Shaping a nanobody against a YCII-related protein

This site asked a binder to cover an oily surface while accommodating the polar groups around it. The target, a YCII-related domain-containing protein from a Candidatus Dojkabacteria bacterium, offered methionines and aromatic rings on a helix, aliphatic residues on nearby strands, several glutamines and an aspartate. All structures and outcomes here were computed, and none was tested in the laboratory.

Target sequence: MKKFLLLTIGFEQPTDEIMAEWMKWFESIQEQIVQQVGLQNGKLVLREGVSDLKMDADALTGYLVITAKDMDEALEIAKKCPMITSTKVYEMMENE

Starting nanobody: EVQLVESGGGLVQAGGSLRLSCVASGITVGKNWMAWYRQPPGNERDWVATIYRMLFGYADSVKGRFTVSRDNAKNTLYLQMNSLEPEDTATYYCWDYQNDIWGQGTLVTVSS

In silico complex, binder last:
Amino acid sequence: MKKFLLLTIGFEQPTDEIMAEWMKWFESIQEQIVQQVGLQNGKLVLREGVSDLKMDADALTGYLVITAKDMDEALEIAKKCPMITSTKVYEMMENE
Amino acid sequence: EVQLVESGGGLVQAGGSLRLSCVASGITVGKNWMAWYRQPPGNERDWVATIYRMLFGYADSVKGRFTVSRDNAKNTLYLQMNSLEPEDTATYYCWDYQNDIWGQGTLVTVSS
Repeated sequence: MKKFLLLTIGFEQPTDEIMAEWMKWFESIQEQIVQQVGLQNGKLVLREGVSDLKMDADALTGYLVITAKDMDEALEIAKKCPMITSTKVYEMMENE
Repeated sequence: EVQLVESGGGLVQAGGSLRLSCVASGITVGKNWMAWYRQPPGNERDWVATIYRMLFGYADSVKGRFTVSRDNAKNTLYLQMNSLEPEDTATYYCWDYQNDIWGQGTLVTVSS
């Protein structure tokens, strides 16, 4: 089993319907979730300075670490996500 | 038995801050769809904020001023309220969507 990082992109006021779809999705993958973290109050650090990150349609709002057999399985999981804008999927590298 | 107990309300001047707490028993706040609602005097309950796992959202009227969070070790939901306005005066309730259980409420009064 490999680990994959799923980055949730987007911010939108949830409705009962949206939240119900998220609950269904989380229940379907519960045994594969290693970590889940919501993100807020982001800052962008550049060599020139620091600025606030907006909570808009392009915002990184959360992440999941999941276990999956391979990238194909991770993508099938991500495709079923009731995402706001998009979900970025990365295979996590082992550091030794 | 599911119980939700709000605290932290009080009288505060406009521009001030308060932090509300909702202590839960009989559920795990980190796994349940939790929300804050408020009921202004003589009005209906209005949605304020929602938190579910890594997901959260806010009513337009409080965006940028209020922050919902939780402490899983204390099984407690929080509402940090900054830049308070007289229009924020209300009884604030926490709500567990899955069980349809409300707390008893905590009164926030914002004076001008």

Numbering ran sequentially along each chain, without an antibody scheme. In the starting model, the nanobody's second binding loop, CDR2, met the target through Tyr52, Arg53, Met54, Leu55 and Phe56. Trp33 in CDR1, Tyr97 and Gln98 in CDR3, and framework Trp47 completed the interface. Each variant was compared with the running best, initially this design.

The first substitution, leucine 55 to methionine, left predicted affinity about the same and was not kept. Both side chains rested against the target's Trp22, as suited two nonpolar residues of similar size.

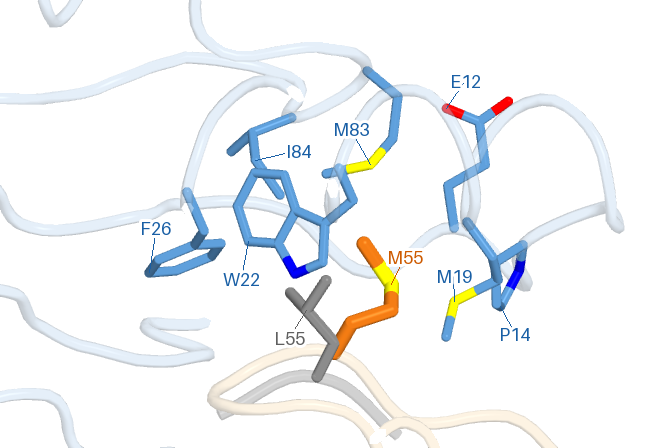
Leucine 55 to methionine, with the old side chain gray, the new one orange, and target residues including Pro14, Met19 and Trp22 blue. Only one of the repeated predictions is pictured each time, with dashes for its possible hydrogen bonds; the text goes by what most predictions agree on, which may be fewer bonds.

Changing tryptophan 33 to phenylalanine in CDR1 made little difference to expected affinity, so tryptophan stayed. The smaller ring still reached the target's Met19 and Met23, suggesting that either aromatic face could cover them.

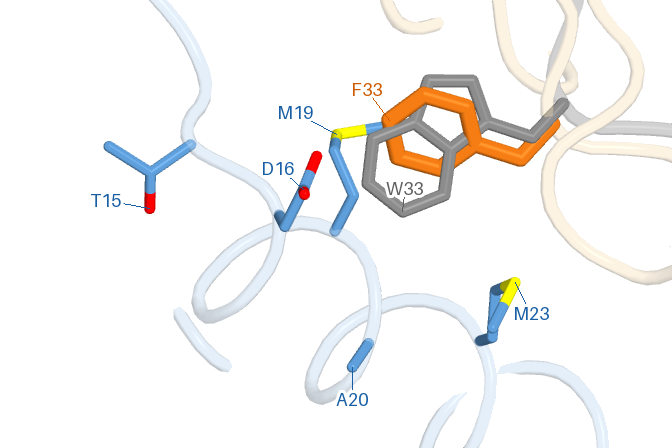
Tryptophan 33 to phenylalanine, with target Asp16, Met19 and Met23.

A variant combining tyrosine 52 to leucine with methionine 54 to serine was expected to reduce affinity greatly and was discarded. Tyr52 had lain against the target's Trp22, Met23 and Phe26, and Met54 against its Phe26, Val37 and Leu64. The altered nanobody could not be placed reliably, and this variant alone could not separate the two effects.

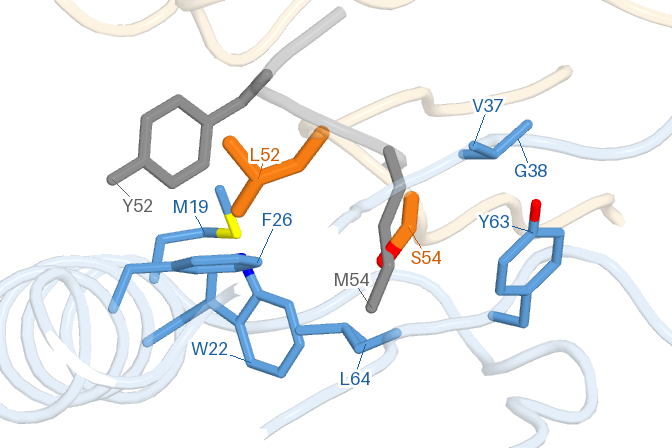
Tyrosine 52 to leucine and methionine 54 to serine, with target Trp22, Phe26, Val37 and Leu64.

With tyrosine 52 to aspartate alone, predicted affinity fell sharply. No dependable binding arrangement emerged. Burying a carboxylate against the target's nonpolar helix face would probably strip it of water without supplying a partner for its charge.

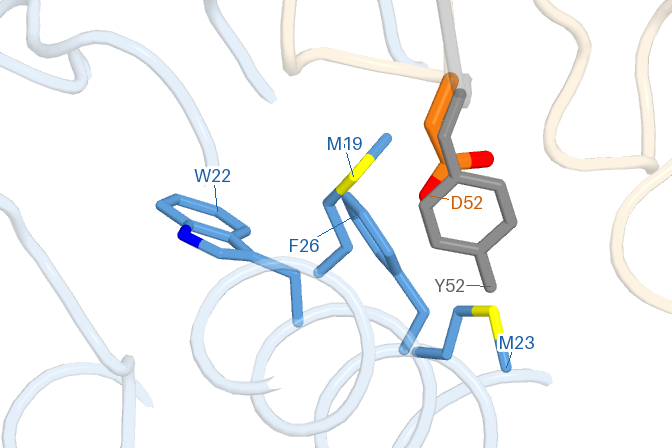
Tyrosine 52 to aspartate, with target Met19, Trp22, Met23 and Phe26.

Substituting leucine 55 to aspartate was also expected to reduce affinity severely. Leucine's contact with the target's Trp22 gave way to an uncertain placement. Since methionine had been tolerated, the likely trouble was a short, charged side chain in a nonpolar setting.

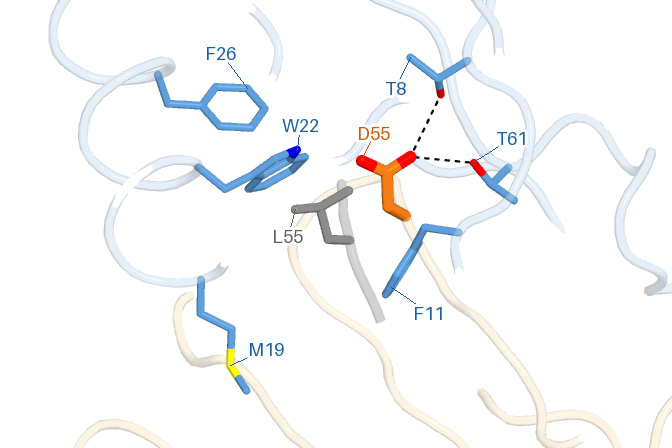
Leucine 55 to aspartate beside target Phe11, Met19, Trp22 and Phe26.

Tyrosine 52 to threonine brought a large drop in modelled affinity. The complex was too uncertain to assign new contacts. Threonine is neutral, so charge could not be the whole explanation for losses at this position.

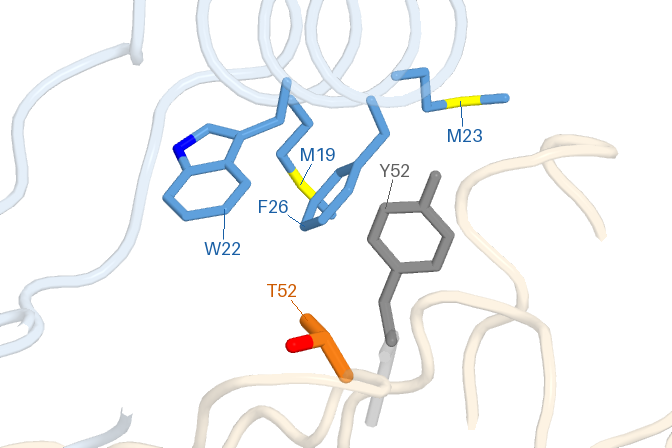
Tyrosine 52 to threonine beside target Trp22, Met23 and Phe26.

For tyrosine 52 to serine, the prediction was again far weaker binding, with no trustworthy geometry. Serine retained a hydroxyl, but that apparently could not stand in for the ring that had covered the target's helix.

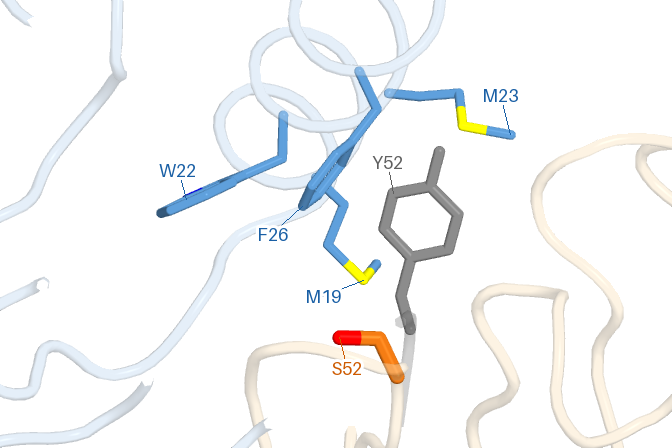
Tyrosine 52 to serine, shown with target Met19, Trp22, Met23 and Phe26.

Changing tyrosine 52 to isoleucine was expected to reduce affinity greatly as well. The nanobody's position was unresolved even though the replacement was hydrophobic. This suggested that the target's Trp22, Met23 and Phe26 called for the reach and flat shape of a ring.

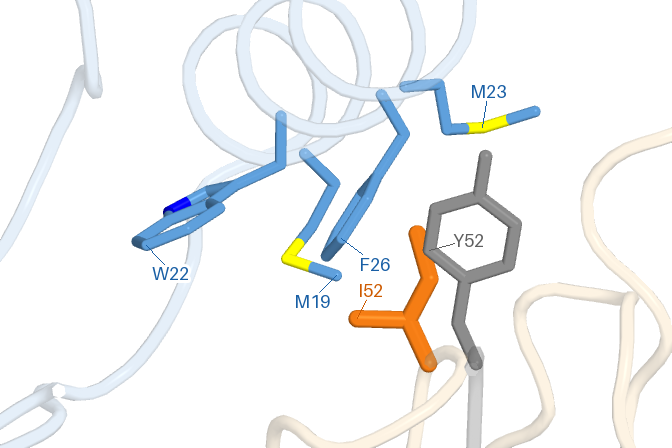
Tyrosine 52 to isoleucine near target Trp22, Met23 and Phe26.

Tyrosine 52 to glycine lowered predicted affinity, though less drastically than the other replacements. Removing the side chain again left no reliable complex, so contacts could not explain the milder loss. The starting design remained the running best.

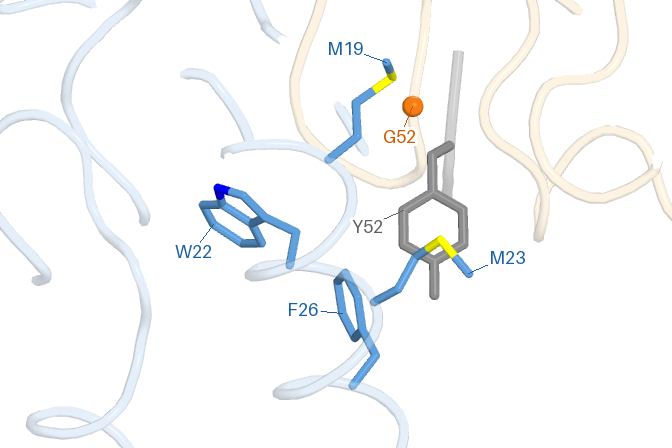
Tyrosine 52 to glycine, with target Met19, Trp22, Met23 and Phe26.

Arginine 53 to threonine was expected to leave affinity essentially unchanged and was not adopted. Arginine had touched the target's Phe26 and Gln36 and hydrogen-bonded to its Gln30 and Gln36, whereas threonine kept only the Phe26 contact. The nanobody shifted, bringing Met54 against target Gly62 and the Tyr58 backbone into a hydrogen bond with target Gln13. Meanwhile, its Trp47, Met54 and Phe56 parted from target Gln13, Val37 and Leu39, respectively. Gains and losses may have balanced.

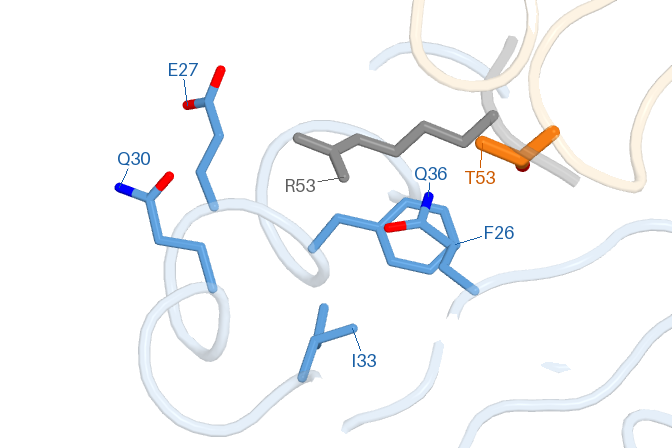
Arginine 53 to threonine, with target Phe26, Gln30 and Gln36.

Pairing arginine 53 to threonine with tyrosine 97 to valine was expected to reduce affinity, and neither was kept. Tyr97 had leaned on the target's Met23, but the variant gave no credible arrangement to compare. As threonine alone had been tolerated, valine or the combination was probably responsible.

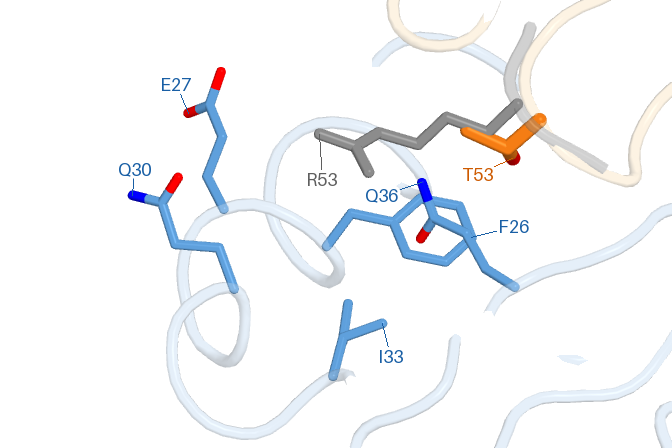
Arginine 53 to threonine in the paired variant, with target Phe26, Gln30 and Gln36.

On its own, methionine 54 to serine scarcely altered predicted affinity, and methionine stayed. Serine retained the contact with target Val37 and picked up Gln36, while losing Phe26 and Leu64. This tolerance pointed to position 52 as the likely source of the loss when both had changed.

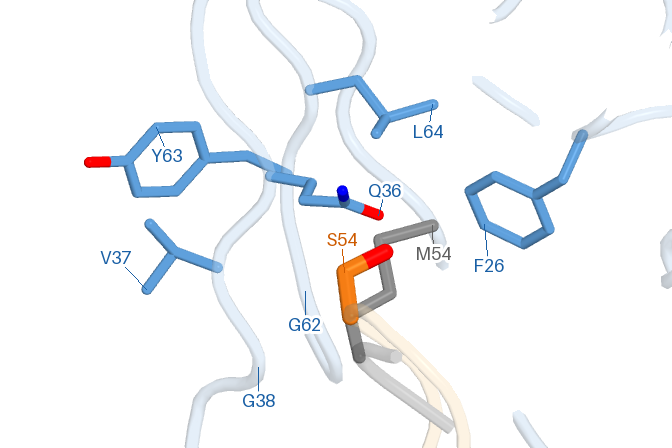
Methionine 54 to serine among target Phe26, Gln36, Val37 and Leu64.

Tyrosine 97 to lysine was expected to enhance affinity, and this variant became the running best. The CDR3 residue exchanged its contact with target Met23 for a glancing approach to Asp16. Elsewhere, the nanobody's Tyr58 backbone gained a hydrogen bond to target Gln13, and its Met54 left target Val37. Attraction between opposite charges may have helped, something valine could not offer, although so light a contact left the explanation uncertain.

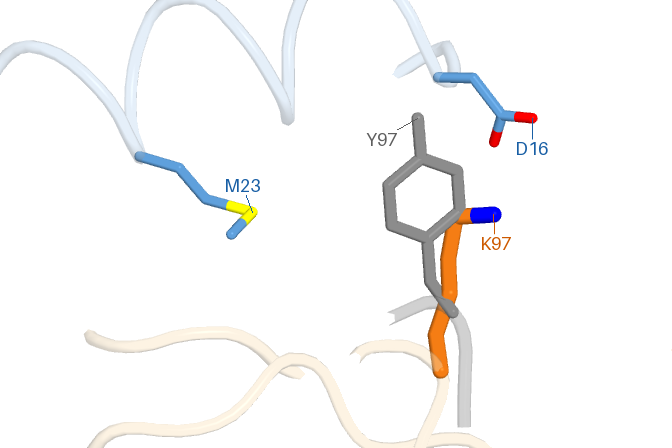
Tyrosine 97 to lysine, with target Asp16 and Met23.

With Lys97 in place, phenylalanine 56 to isoleucine had no appreciable effect on computed affinity and was set aside. The ring had nestled among the target's Phe11, Leu39, Gln40 and Met55, while isoleucine only grazed Phe11, Pro14 and Gln40. The nanobody's Met54 gained a contact with target Gln36, but the contacts did not clearly explain why losing the ring cost so little.

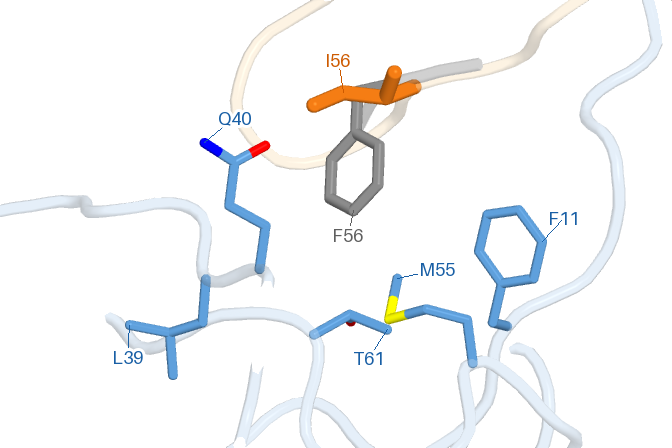
Phenylalanine 56 to isoleucine among target Phe11, Leu39, Gln40 and Met55.

Changing arginine 53 to histidine was expected to reduce affinity, so arginine remained. In the running best, arginine lay against the target's Phe26 and Gln36. Histidine kept both contacts and added a hydrogen bond to Gln36, leaving the loss unexplained.

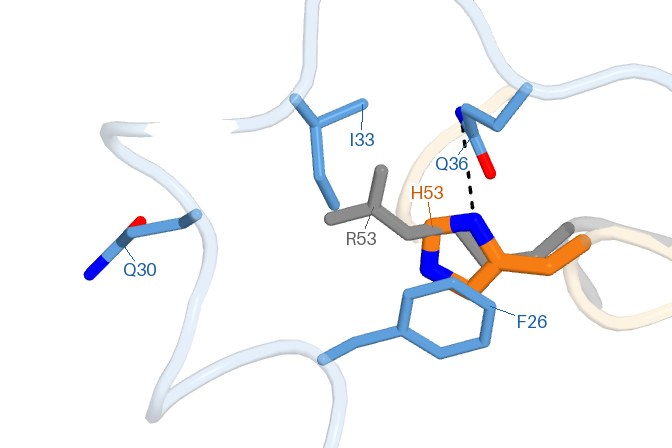
Arginine 53 to histidine beside target Phe26, Gln30 and Gln36.

Together, leucine 55 to isoleucine and glutamine 98 to isoleucine raised predicted affinity, and both joined the running best. Leu55 had by then been touching the target's Met19 and Trp22, and Ile55 extended this to Pro14. Ile98 kept glutamine's contact with target Met23 using a wholly nonpolar side chain, while the nanobody's Lys97 formed a salt bridge with target Asp16. Better hydrophobic coverage and charge pairing were plausible causes, but neither substitution could be credited separately.

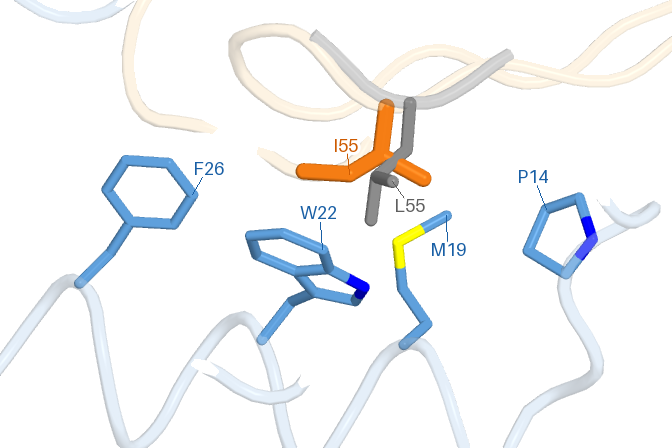
Leucine 55 to isoleucine, with target Pro14, Met19, Trp22 and Phe26.

Methionine 54 to isoleucine was expected to enhance affinity further and was carried forward. Methionine had contacted the target's Thr8, Phe26, Val37 and Gly62. Isoleucine gave up Gly62, kept the others and added Gln36, Gly38 and Leu64. Its branched, less flexible shape may have fitted the strands in a way that neither methionine nor serine did.

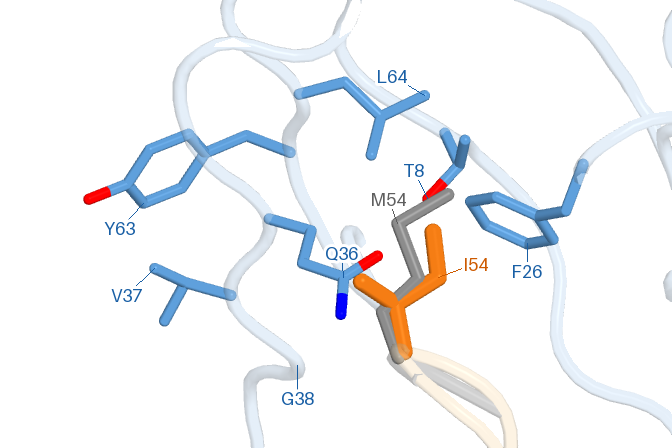
Methionine 54 to isoleucine among target Thr8, Phe26, Gln36, Val37, Gly38 and Leu64.

The best design overall thus carried Ile54, Ile55, Lys97 and Ile98. It was predicted to bind far more strongly than the starting nanobody, with a confidently modelled interface.

Final nanobody: EVQLVESGGGLVQAGGSLRLSCVASGITVGKNWMAWYRQPPGNERDWVATIYRIIFGYADSVKGRFTVSRDNAKNTLYLQMNSLEPEDTATYYCWDKINDIWGQGTLVTVSS

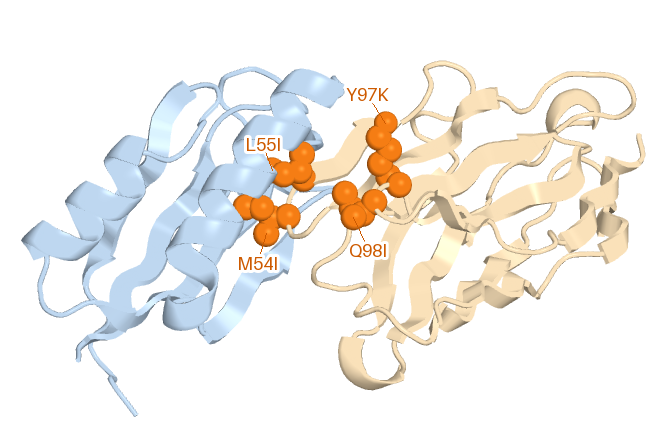
The whole final complex, with the target pale blue, the nanobody pale orange and side chains that differ from the start as orange spheres.

The predictions favored a binder with a nonpolar centre built on CDR2. Its Tyr52 covered the target's Met19, Trp22, Met23 and Phe26 and accepted none of the replacements tried, although no other aromatic residue was among them. Isoleucine suited position 54 against the strands, and position 55 preferred a nonpolar side chain beside target Trp22. In CDR3, the favored arrangement placed lysine 97 near target Asp16 and isoleucine 98, tested only alongside Ile55, on target Met23.

Other binder positions were more forgiving in the models: 33 accepted tryptophan or phenylalanine, 56 phenylalanine or isoleucine, and 53 arginine or threonine. The predictions argued against losing the ring at 52, putting aspartate at 52 or 55, using histidine at 53, or combining threonine 53 with valine 97.